The target is a YCII-related domain-containing protein from Actinomycetota.

Target sequence: MPQAGKSHLVIMFTVGPDDVAEGDRIFASHGEFMKGHPREGDVALLGYSVSKGPELSNPMDANSEPTGNTTFVVDEYYESPAGITRHWQDTTENWPEMSSSAPAWFAKATIVTLHNGTVVQAL

Starting nanobody (numbered sequentially along the chain): QVQLQESGGGLVQAGGSLRLSCAASRSDGVFFIANWYRQPPGMQRELVATITSDGSTNYADSVKGRFTISRDRARNTVYLQMNSLKPEDTGVYYCNAVVLRYGALLPEDYWGQGTQVTVSS

A model of the two together, with the target as the first chain:
Amino acid sequence: MPQAGKSHLVIMFTVGPDDVAEGDRIFASHGEFMKGHPREGDVALLGYSVSKGPELSNPMDANSEPTGNTTFVVDEYYESPAGITRHWQDTTENWPEMSSSAPAWFAKATIVTLHNGTVVQAL
Amino acid sequence: QVQLQESGGGLVQAGGSLRLSCAASRSDGVFFIANWYRQPPGMQRELVATITSDGSTNYADSVKGRFTISRDRARNTVYLQMNSLKPEDTGVYYCNAVVLRYGALLPEDYWGQGTQVTVSS
Repeated sequence: MPQAGKSHLVIMFTVGPDDVAEGDRIFASHGEFMKGHPREGDVALLGYSVSKGPELSNPMDANSEPTGNTTFVVDEYYESPAGITRHWQDTTENWPEMSSSAPAWFAKATIVTLHNGTVVQAL
Repeated sequence: QVQLQESGGGLVQAGGSLRLSCAASRSDGVFFIANWYRQPPGMQRELVATITSDGSTNYADSVKGRFTISRDRARNTVYLQMNSLKPEDTGVYYCNAVVLRYGALLPEDYWGQGTQVTVSS
């Protein structure tokens, strides 16, 4: 996992049950697309994952009831902010879903972002 | 914000040609849909031509066969080639585009400031 000082992009998407299957498809496509990102130099992708799980009714309580919604979390770590800049250029220009079905799915989601994070603690 | 910049307008004799350009003021994203509108003197703005991201085009009946909308992805620019111009083509031409900015998850709608086209008889 990336060290302190590296760049971090996080996007969390929460969708209703009818939109989970499309989310699965979109992020499978995204994972394949991300394989094209450079792994060395100042733009390097250092780590990438997409996780999903149930949204809970009380975010302060890990044992609270599920809402019925699903949260997808996209985590991307980069050597520097230049990696995030390169990512958005590539995504906008070259990820086919971004010019087709992905924006419609994004519009259905509740979204929380960390667009320009810096890693402050890491083990 | 993205600012669309029109250029290529001017004074031209009837039967002549002009090429209008519409470019983003920065290399901030890609055009999803682009339109040319025009506003003739004393009239309301009307749609002239549309190009979508897949290259499909559509034209107002009054310009069909004479005007061509096109796109240069490398220059992030949309063009309107206007041939066989008539005095009734006179007006302010506006670029309108839905642009997906780098870093945005949704495309947004933008307008240019307009460029004057005057066709003399």

All structures and outcomes here are computed rather than measured, with each effect judged from a model of the interface.

## Step 1: two glutamines

What does Y102→Q + G103→Q do to the binder's CDR3 loop? Y102 lies against target helix residues W88, Q89, T92 and E93 and hydrogen-bonds to E93, while G103 just grazes target W88, T92 and H115.

The pair is predicted to be very damaging, and the binder has no reliable placement. Losing the broad ring could matter, as could adding a side chain where glycine had none.

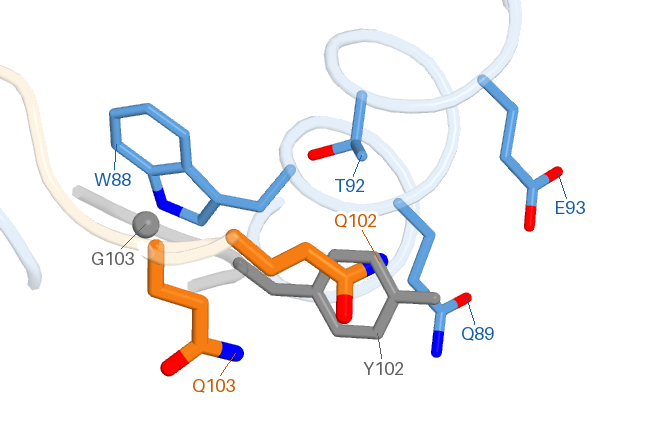
Y102→Q + G103→Q beside target W88, Q89, T92 and E93, with old side chains gray, new ones orange and target residues blue. Throughout, dashed lines are the polar contacts of just the one model drawn; some don't hold up in repeat predictions, and the text doesn't count them.

## Step 2: positions 30, 100 and 102

How does the binder take V30→I + L100→D + Y102→F? V30 in CDR1 rests on target T92, L100 in CDR3 on target T92 and M98, and Y102 supplies the hydrogen bond to target E93.

It is predicted to bind far more weakly, and no clear pose emerges. Aspartate puts a charge where leucine met methionine, and phenylalanine lacks the bonding hydroxyl; either could be costly.

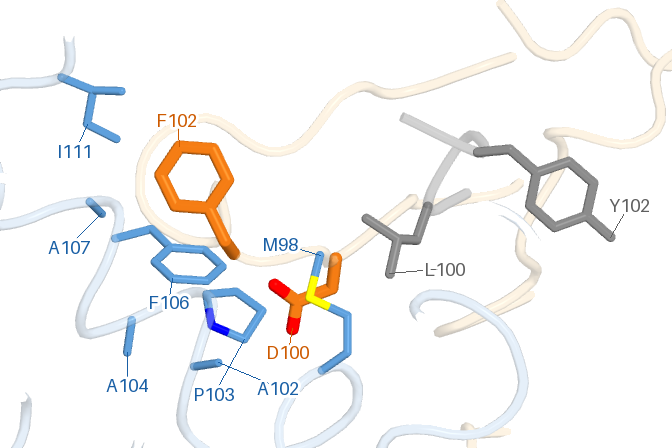
Y102→F + L100→D laid onto the earlier design's pose, with target M98, P103, F106 and I111 among the residues drawn.

## Step 3: an isomer and a serine

What follows from L100→I + Y102→S? The binder's leucine touches target T92 and M98, and its tyrosine spans target W88, Q89, T92 and E93.

The prediction is strongly harmful, leaving the binder's position uncertain. Serine keeps a hydroxyl but has little of tyrosine's reach or surface. Isoleucine branches nearer the backbone than leucine and may also fit differently.

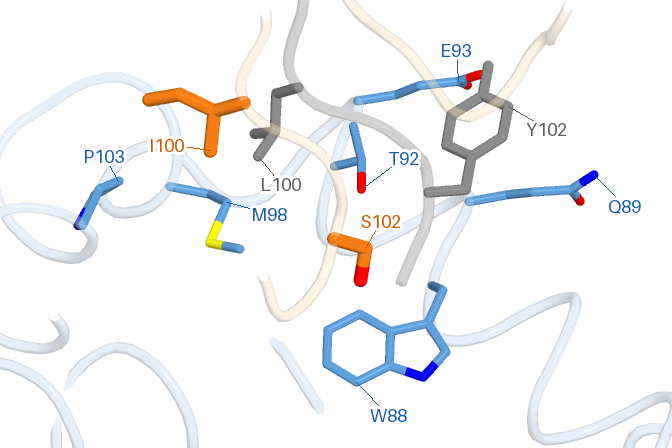
Y102→S + L100→I laid onto the earlier design's pose, near target W88, Q89, T92, E93 and M98.

## Step 4: along CDR3

What is the effect of R101→I + L105→Y + P107→E? Binder R101 only brushes target T92. L105 nestles against target W88, F106 and I111, and P107 leans on target P103.

Much weaker binding is predicted, without a trustworthy pose. Two nonpolar contact residues gain polar groups, which may suit these oily surfaces poorly, though no single mutation can be blamed.

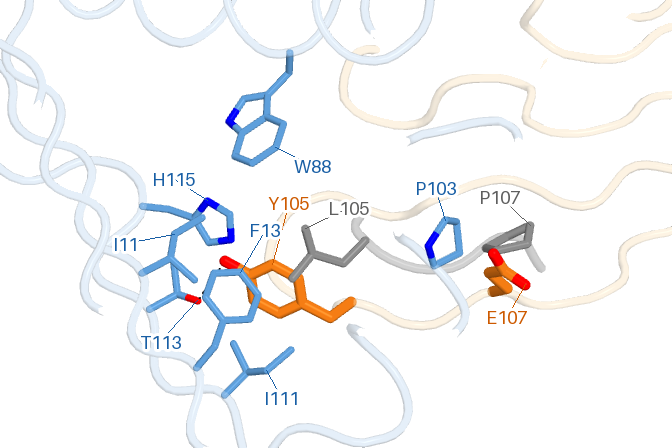
L105→Y + P107→E with target F13, W88, P103 and I111 among the surrounding residues.

## Step 5: tryptophan and asparagine

How does Y102→W + L105→N fare? Binder Y102 covers the target helix from W88 to E93, and L105 meets the hydrophobic group of target W88, F106 and I111.

This combination is predicted to be severely damaging, and the model cannot dock it with confidence. Asparagine is close to leucine in size, but its amide would probably find few partners in that patch. Tryptophan also changes the ring's shape and bonding geometry.

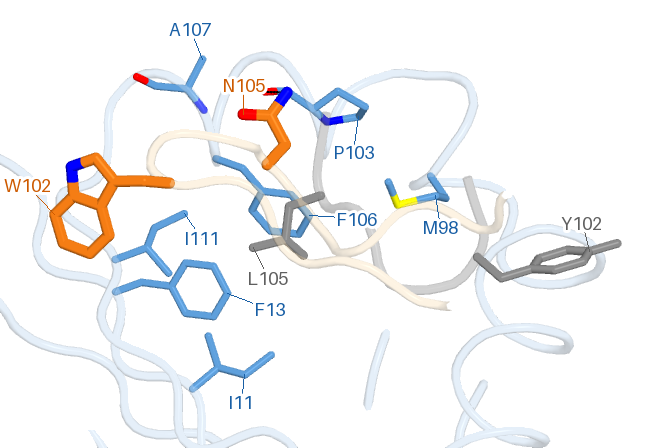
L105→N + Y102→W shown with target F13, M98, P103, F106 and I111.

## Step 6: positions 32 and 102

What comes of F32→P + Y102→F? F32 in the binder's CDR1 sits against target S99, while Y102 combines ring packing with its hydrogen bond to target E93.

The variant is predicted to bind more weakly. Binder F102 still touches target W88, Q89, T92 and E93 but loses the hydrogen bond, and P32 makes no lasting contact. A phenyl ring seems enough for the packing, and the cost could lie in either lost interaction.

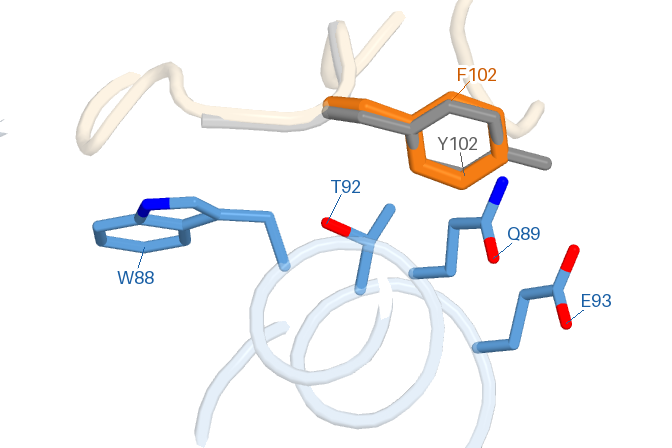
Y102→F against target W88, Q89, T92 and E93.

## Step 7: two shorter side chains

What happens when L100→V + L105→A trims both leucines? Binder L100 reaches target T92 and M98, and L105 reaches target W88, F106 and I111.

Predicted binding is far weaker, with no dependable arrangement of the two chains. Both replacements are nonpolar, so hydrophobic character alone appears insufficient. At least one position probably needs leucine's length and shape.

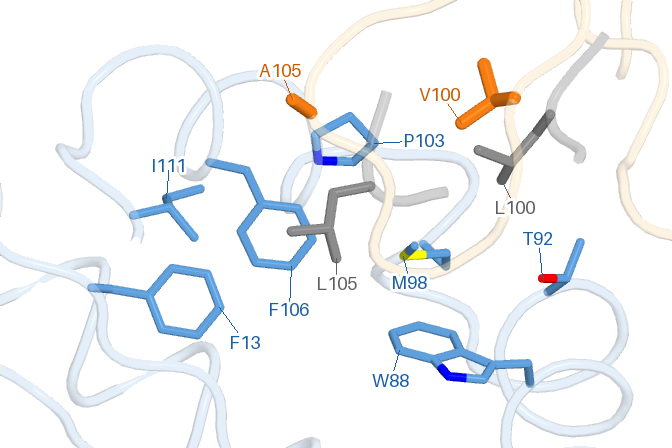
L105→A + L100→V laid onto the earlier design's pose, among target W88, T92, M98, F106 and I111.

## Step 8: positions 29 and 99

Does G29→V + V99→I make a difference? Neither binder residue, one in CDR1 and the other in CDR3, is in steady contact with the target.

The pair is predicted to be advantageous, and it is carried forward in the new best design so far. The new side chains also stay off the target, but neighboring binder V30 gains a contact with target E93. The added bulk may adjust the loops, although the contacts do not reveal which mutation matters.

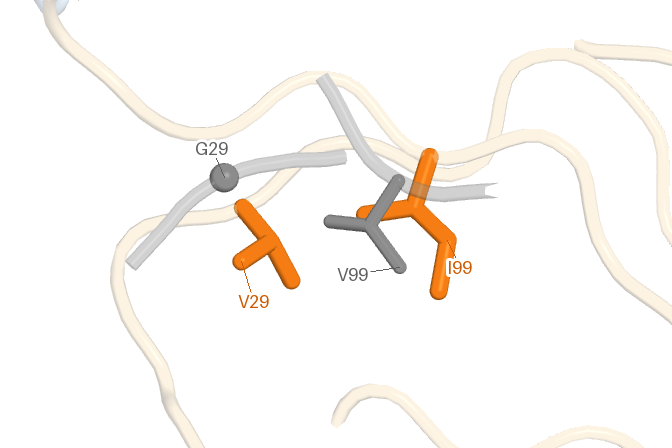
G29→V + V99→I, with no target residue close enough to be drawn.

## Step 9: positions 32, 102 and 105

What does F32→N + Y102→S + L105→F bring? In the best design so far, F32 touches target M98 and S99, Y102 touches target Q89, T92 and E93 and hydrogen-bonds to E93, and L105 meets target W88, F106 and I111.

The result is predicted to be very harmful. The pose shifts, and binder N32 and S102 only skim the target. F105 keeps leucine's partners and adds target I11 and F13, but this wider contact apparently cannot offset the losses, and may itself displace the loop.

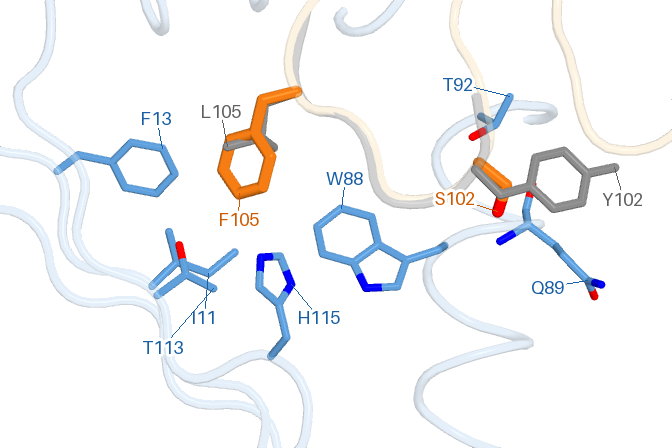
L105→F + Y102→S near target I11, F13, W88, Q89 and T92.

## Step 10: glycine and proline

How does CDR3 respond to G103→W + P107→V? Binder G103 passes lightly by target W88, T92 and H115, and P107 rests on target P103.

The design is predicted to bind much more weakly, and its docking becomes uncertain. Glycine permits unusual backbone angles and proline restricts them, so replacing both may reshape the loop. Tryptophan may also be too large for the space.

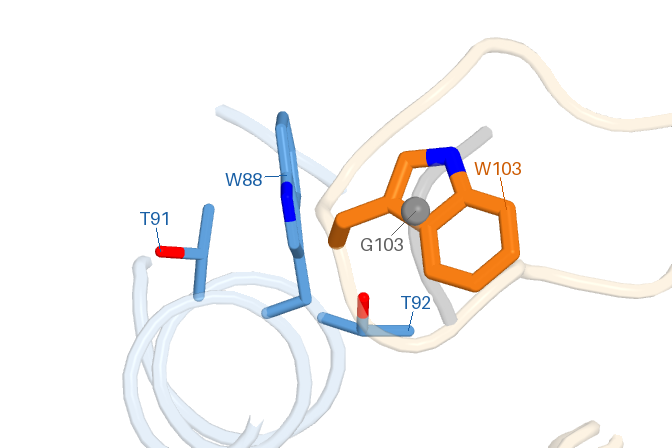
G103→W laid onto the earlier design's pose, beside target W88, T91 and T92.

## Step 11: three nonpolar replacements

What about Y102→F + G103→M + L105→F? Binder Y102 hydrogen-bonds to target E93, G103 scarcely meets target W88, T92 and H115, and L105 lies against target W88, F106 and I111.

Heavy damage is predicted, and no convincing pose remains. F102 and F105 each allowed a pose in earlier variants, which casts suspicion on the methionine, though the combination could be responsible.

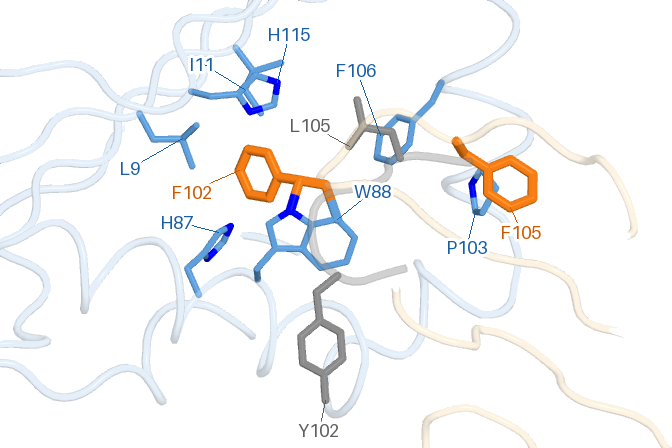
L105→F + Y102→F with target I11, W88, F106 and H115 among the residues drawn.

## Step 12: position 107

What does P107→D do on its own? The binder's proline has one packing partner, target P103.

This single mutation is predicted to be highly damaging, leaving no secure placement. The proline probably offers both a nonpolar ring for packing and a rigid backbone. Aspartate supplies neither, and the earlier glutamate and valine also lacked the ring.

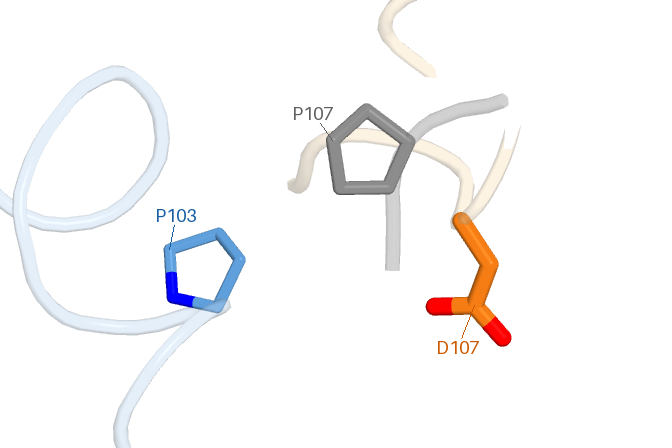
P107→D laid onto the earlier design's pose, next to target P103.

## Step 13: aliphatic swaps

Where does F32→I + L106→I + P107→L lead? Binder F32 contacts target M98 and S99, L106 contacts target P103 and A107, and P107 shares target P103.

Far weaker binding is predicted, with the pose unresolved. All three positions stay nonpolar, so shape is the likelier issue. Losing proline fits the previous step, but either isoleucine could contribute.

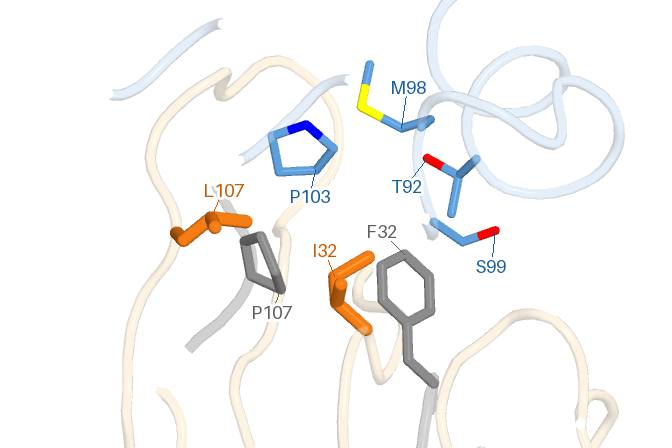
F32→I + P107→L near target T92, M98, S99 and P103.

## Step 14: three in a row

What results from R101→F + Y102→D + G103→Y? Binder R101 and G103 make only glancing contact around target T92, while Y102 between them lies on target Q89, T92 and E93.

The trio is predicted to be very harmful, and the model settles on no firm pose. Aspartate would put a negative charge near target E93 in place of a hydrogen-bond donor, and the flanking rings may crowd the helix.

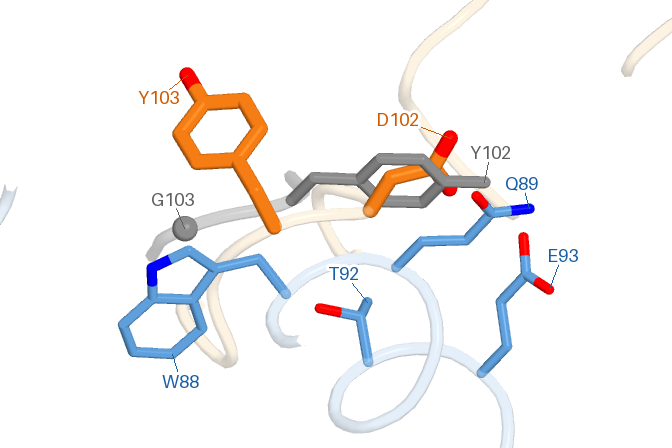
Y102→D + G103→Y laid onto the earlier design's pose, facing target W88, Q89, T92 and E93.

## Step 15: position 103

What is the effect of G103→D alone? The binder's glycine makes only faint contact with target W88, T92 and H115.

The mutant is predicted to bind far more weakly and cannot be placed reliably. Every replacement tried here has come with a large loss, whatever its chemistry, and this step isolates the position. Glycine probably allows a tight turn or a close approach to the target.

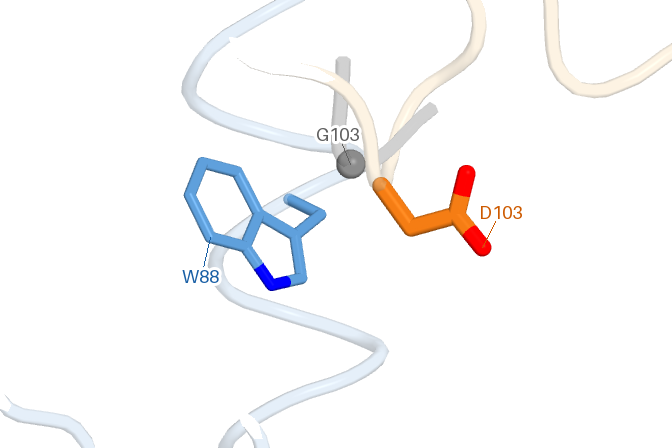
G103→D beside target W88.

## Step 16: a position in CDR2

What does S53→K change? This short serine in the binder's CDR2 has no consistent contact with the target.

The mutation is predicted to be helpful, and K53 joins the best design so far. It forms a hydrogen bond to the backbone of target E93. Lysine's length likely lets it donate to a carbonyl beyond serine's reach, and its positive charge may suit this acidic neighborhood.

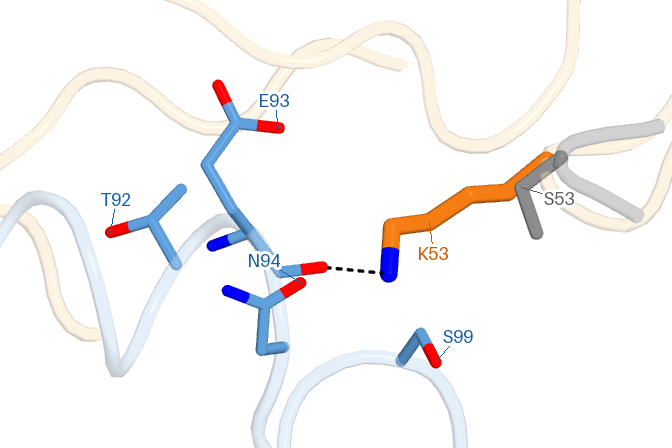
S53→K near target T92, E93, N94 and S99.

## Step 17: CDR2 and CDR3 together

How does K53→R + Y102→I + L105→F compare? Binder K53 bonds to the backbone of target E93. Y102 also bonds to E93 and touches target W88, Q89 and T92, while L105 meets target W88, F106 and I111.

Weaker binding is predicted. Binder R53 bonds to the backbones of target T92 and E93 and packs against E93, and F105 again adds target I11 and F13. I102, however, loses all contact with target E93. That loss may outweigh the additions, though the added contacts need not be favorable themselves.

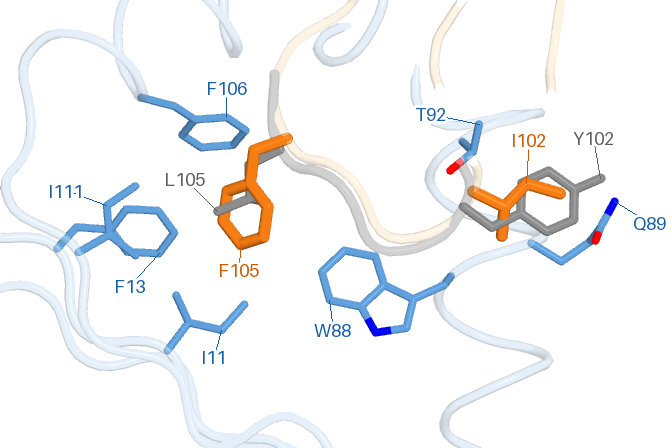
L105→F + Y102→I among target I11, F13, W88, Q89, T92, F106 and I111.

## Step 18: positions 32, 33 and 109

What does F32→L + I33→V + D109→E produce? Binder F32 lies against target M98 and S99, whereas I33 in CDR1 and D109 in CDR3 have no regular target partners.

This design is predicted to bind more tightly, and all three mutations are kept. Binder L32 retains only target S99, and V33 and E109 remain out of contact. The contacts do not explain the gain, and no one mutation can take the credit.

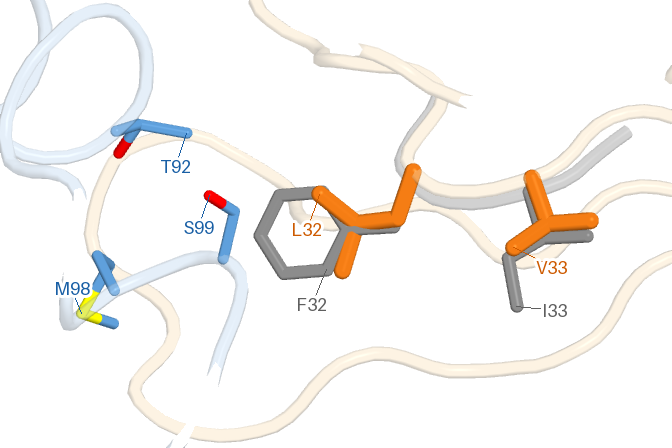
F32→L + I33→V with target T92, M98 and S99.

## What the predictions favor

The best design overall carries G29→V + F32→L + I33→V + S53→K + V99→I + D109→E. It is predicted to bind much more tightly than the starting nanobody, with moderate confidence in the modelled interface.

Final sequence: QVQLQESGGGLVQAGGSLRLSCAASRSDVVFLVANWYRQPPGMQRELVATITKDGSTNYADSVKGRFTISRDRARNTVYLQMNSLKPEDTGVYYCNAVILRYGALLPEEYWGQGTQVTVSS

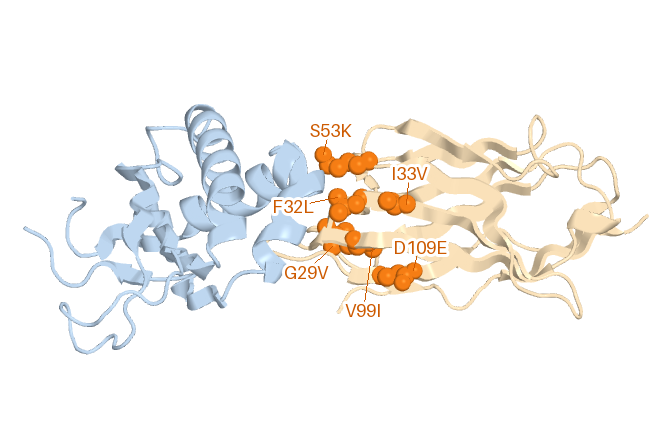
The whole final complex, with the target pale blue, the binder pale orange and side chains that differ from the start as orange spheres.

The predictions favor keeping the contact residues of CDR3. Binder Y102 offers a ring for target Q89 and T92 and a hydroxyl for target E93. Leucines suit the largely nonpolar surfaces: binder L100 on target T92 and M98, L105 on target W88, F106 and I111, and L106 on target P103 and A107. These four were only mutated in combinations, so their individual importance is inferred. The evidence is more direct for binder G103 and P107, where a lone aspartate is predicted to be very damaging.

Around this core, the predictions favor a long hydrogen-bond donor at binder position 53, where lysine reaches the backbone of target E93 and finally also rests on target S99. Modest nonpolar side chains serve in CDR1, with V30 on target T92 and E93 and L32 on target S99. The changes to avoid are adding a side chain at binder 103, removing the proline at 107, giving up the hydrogen bond from 102, and shortening the CDR3 leucines or making them polar.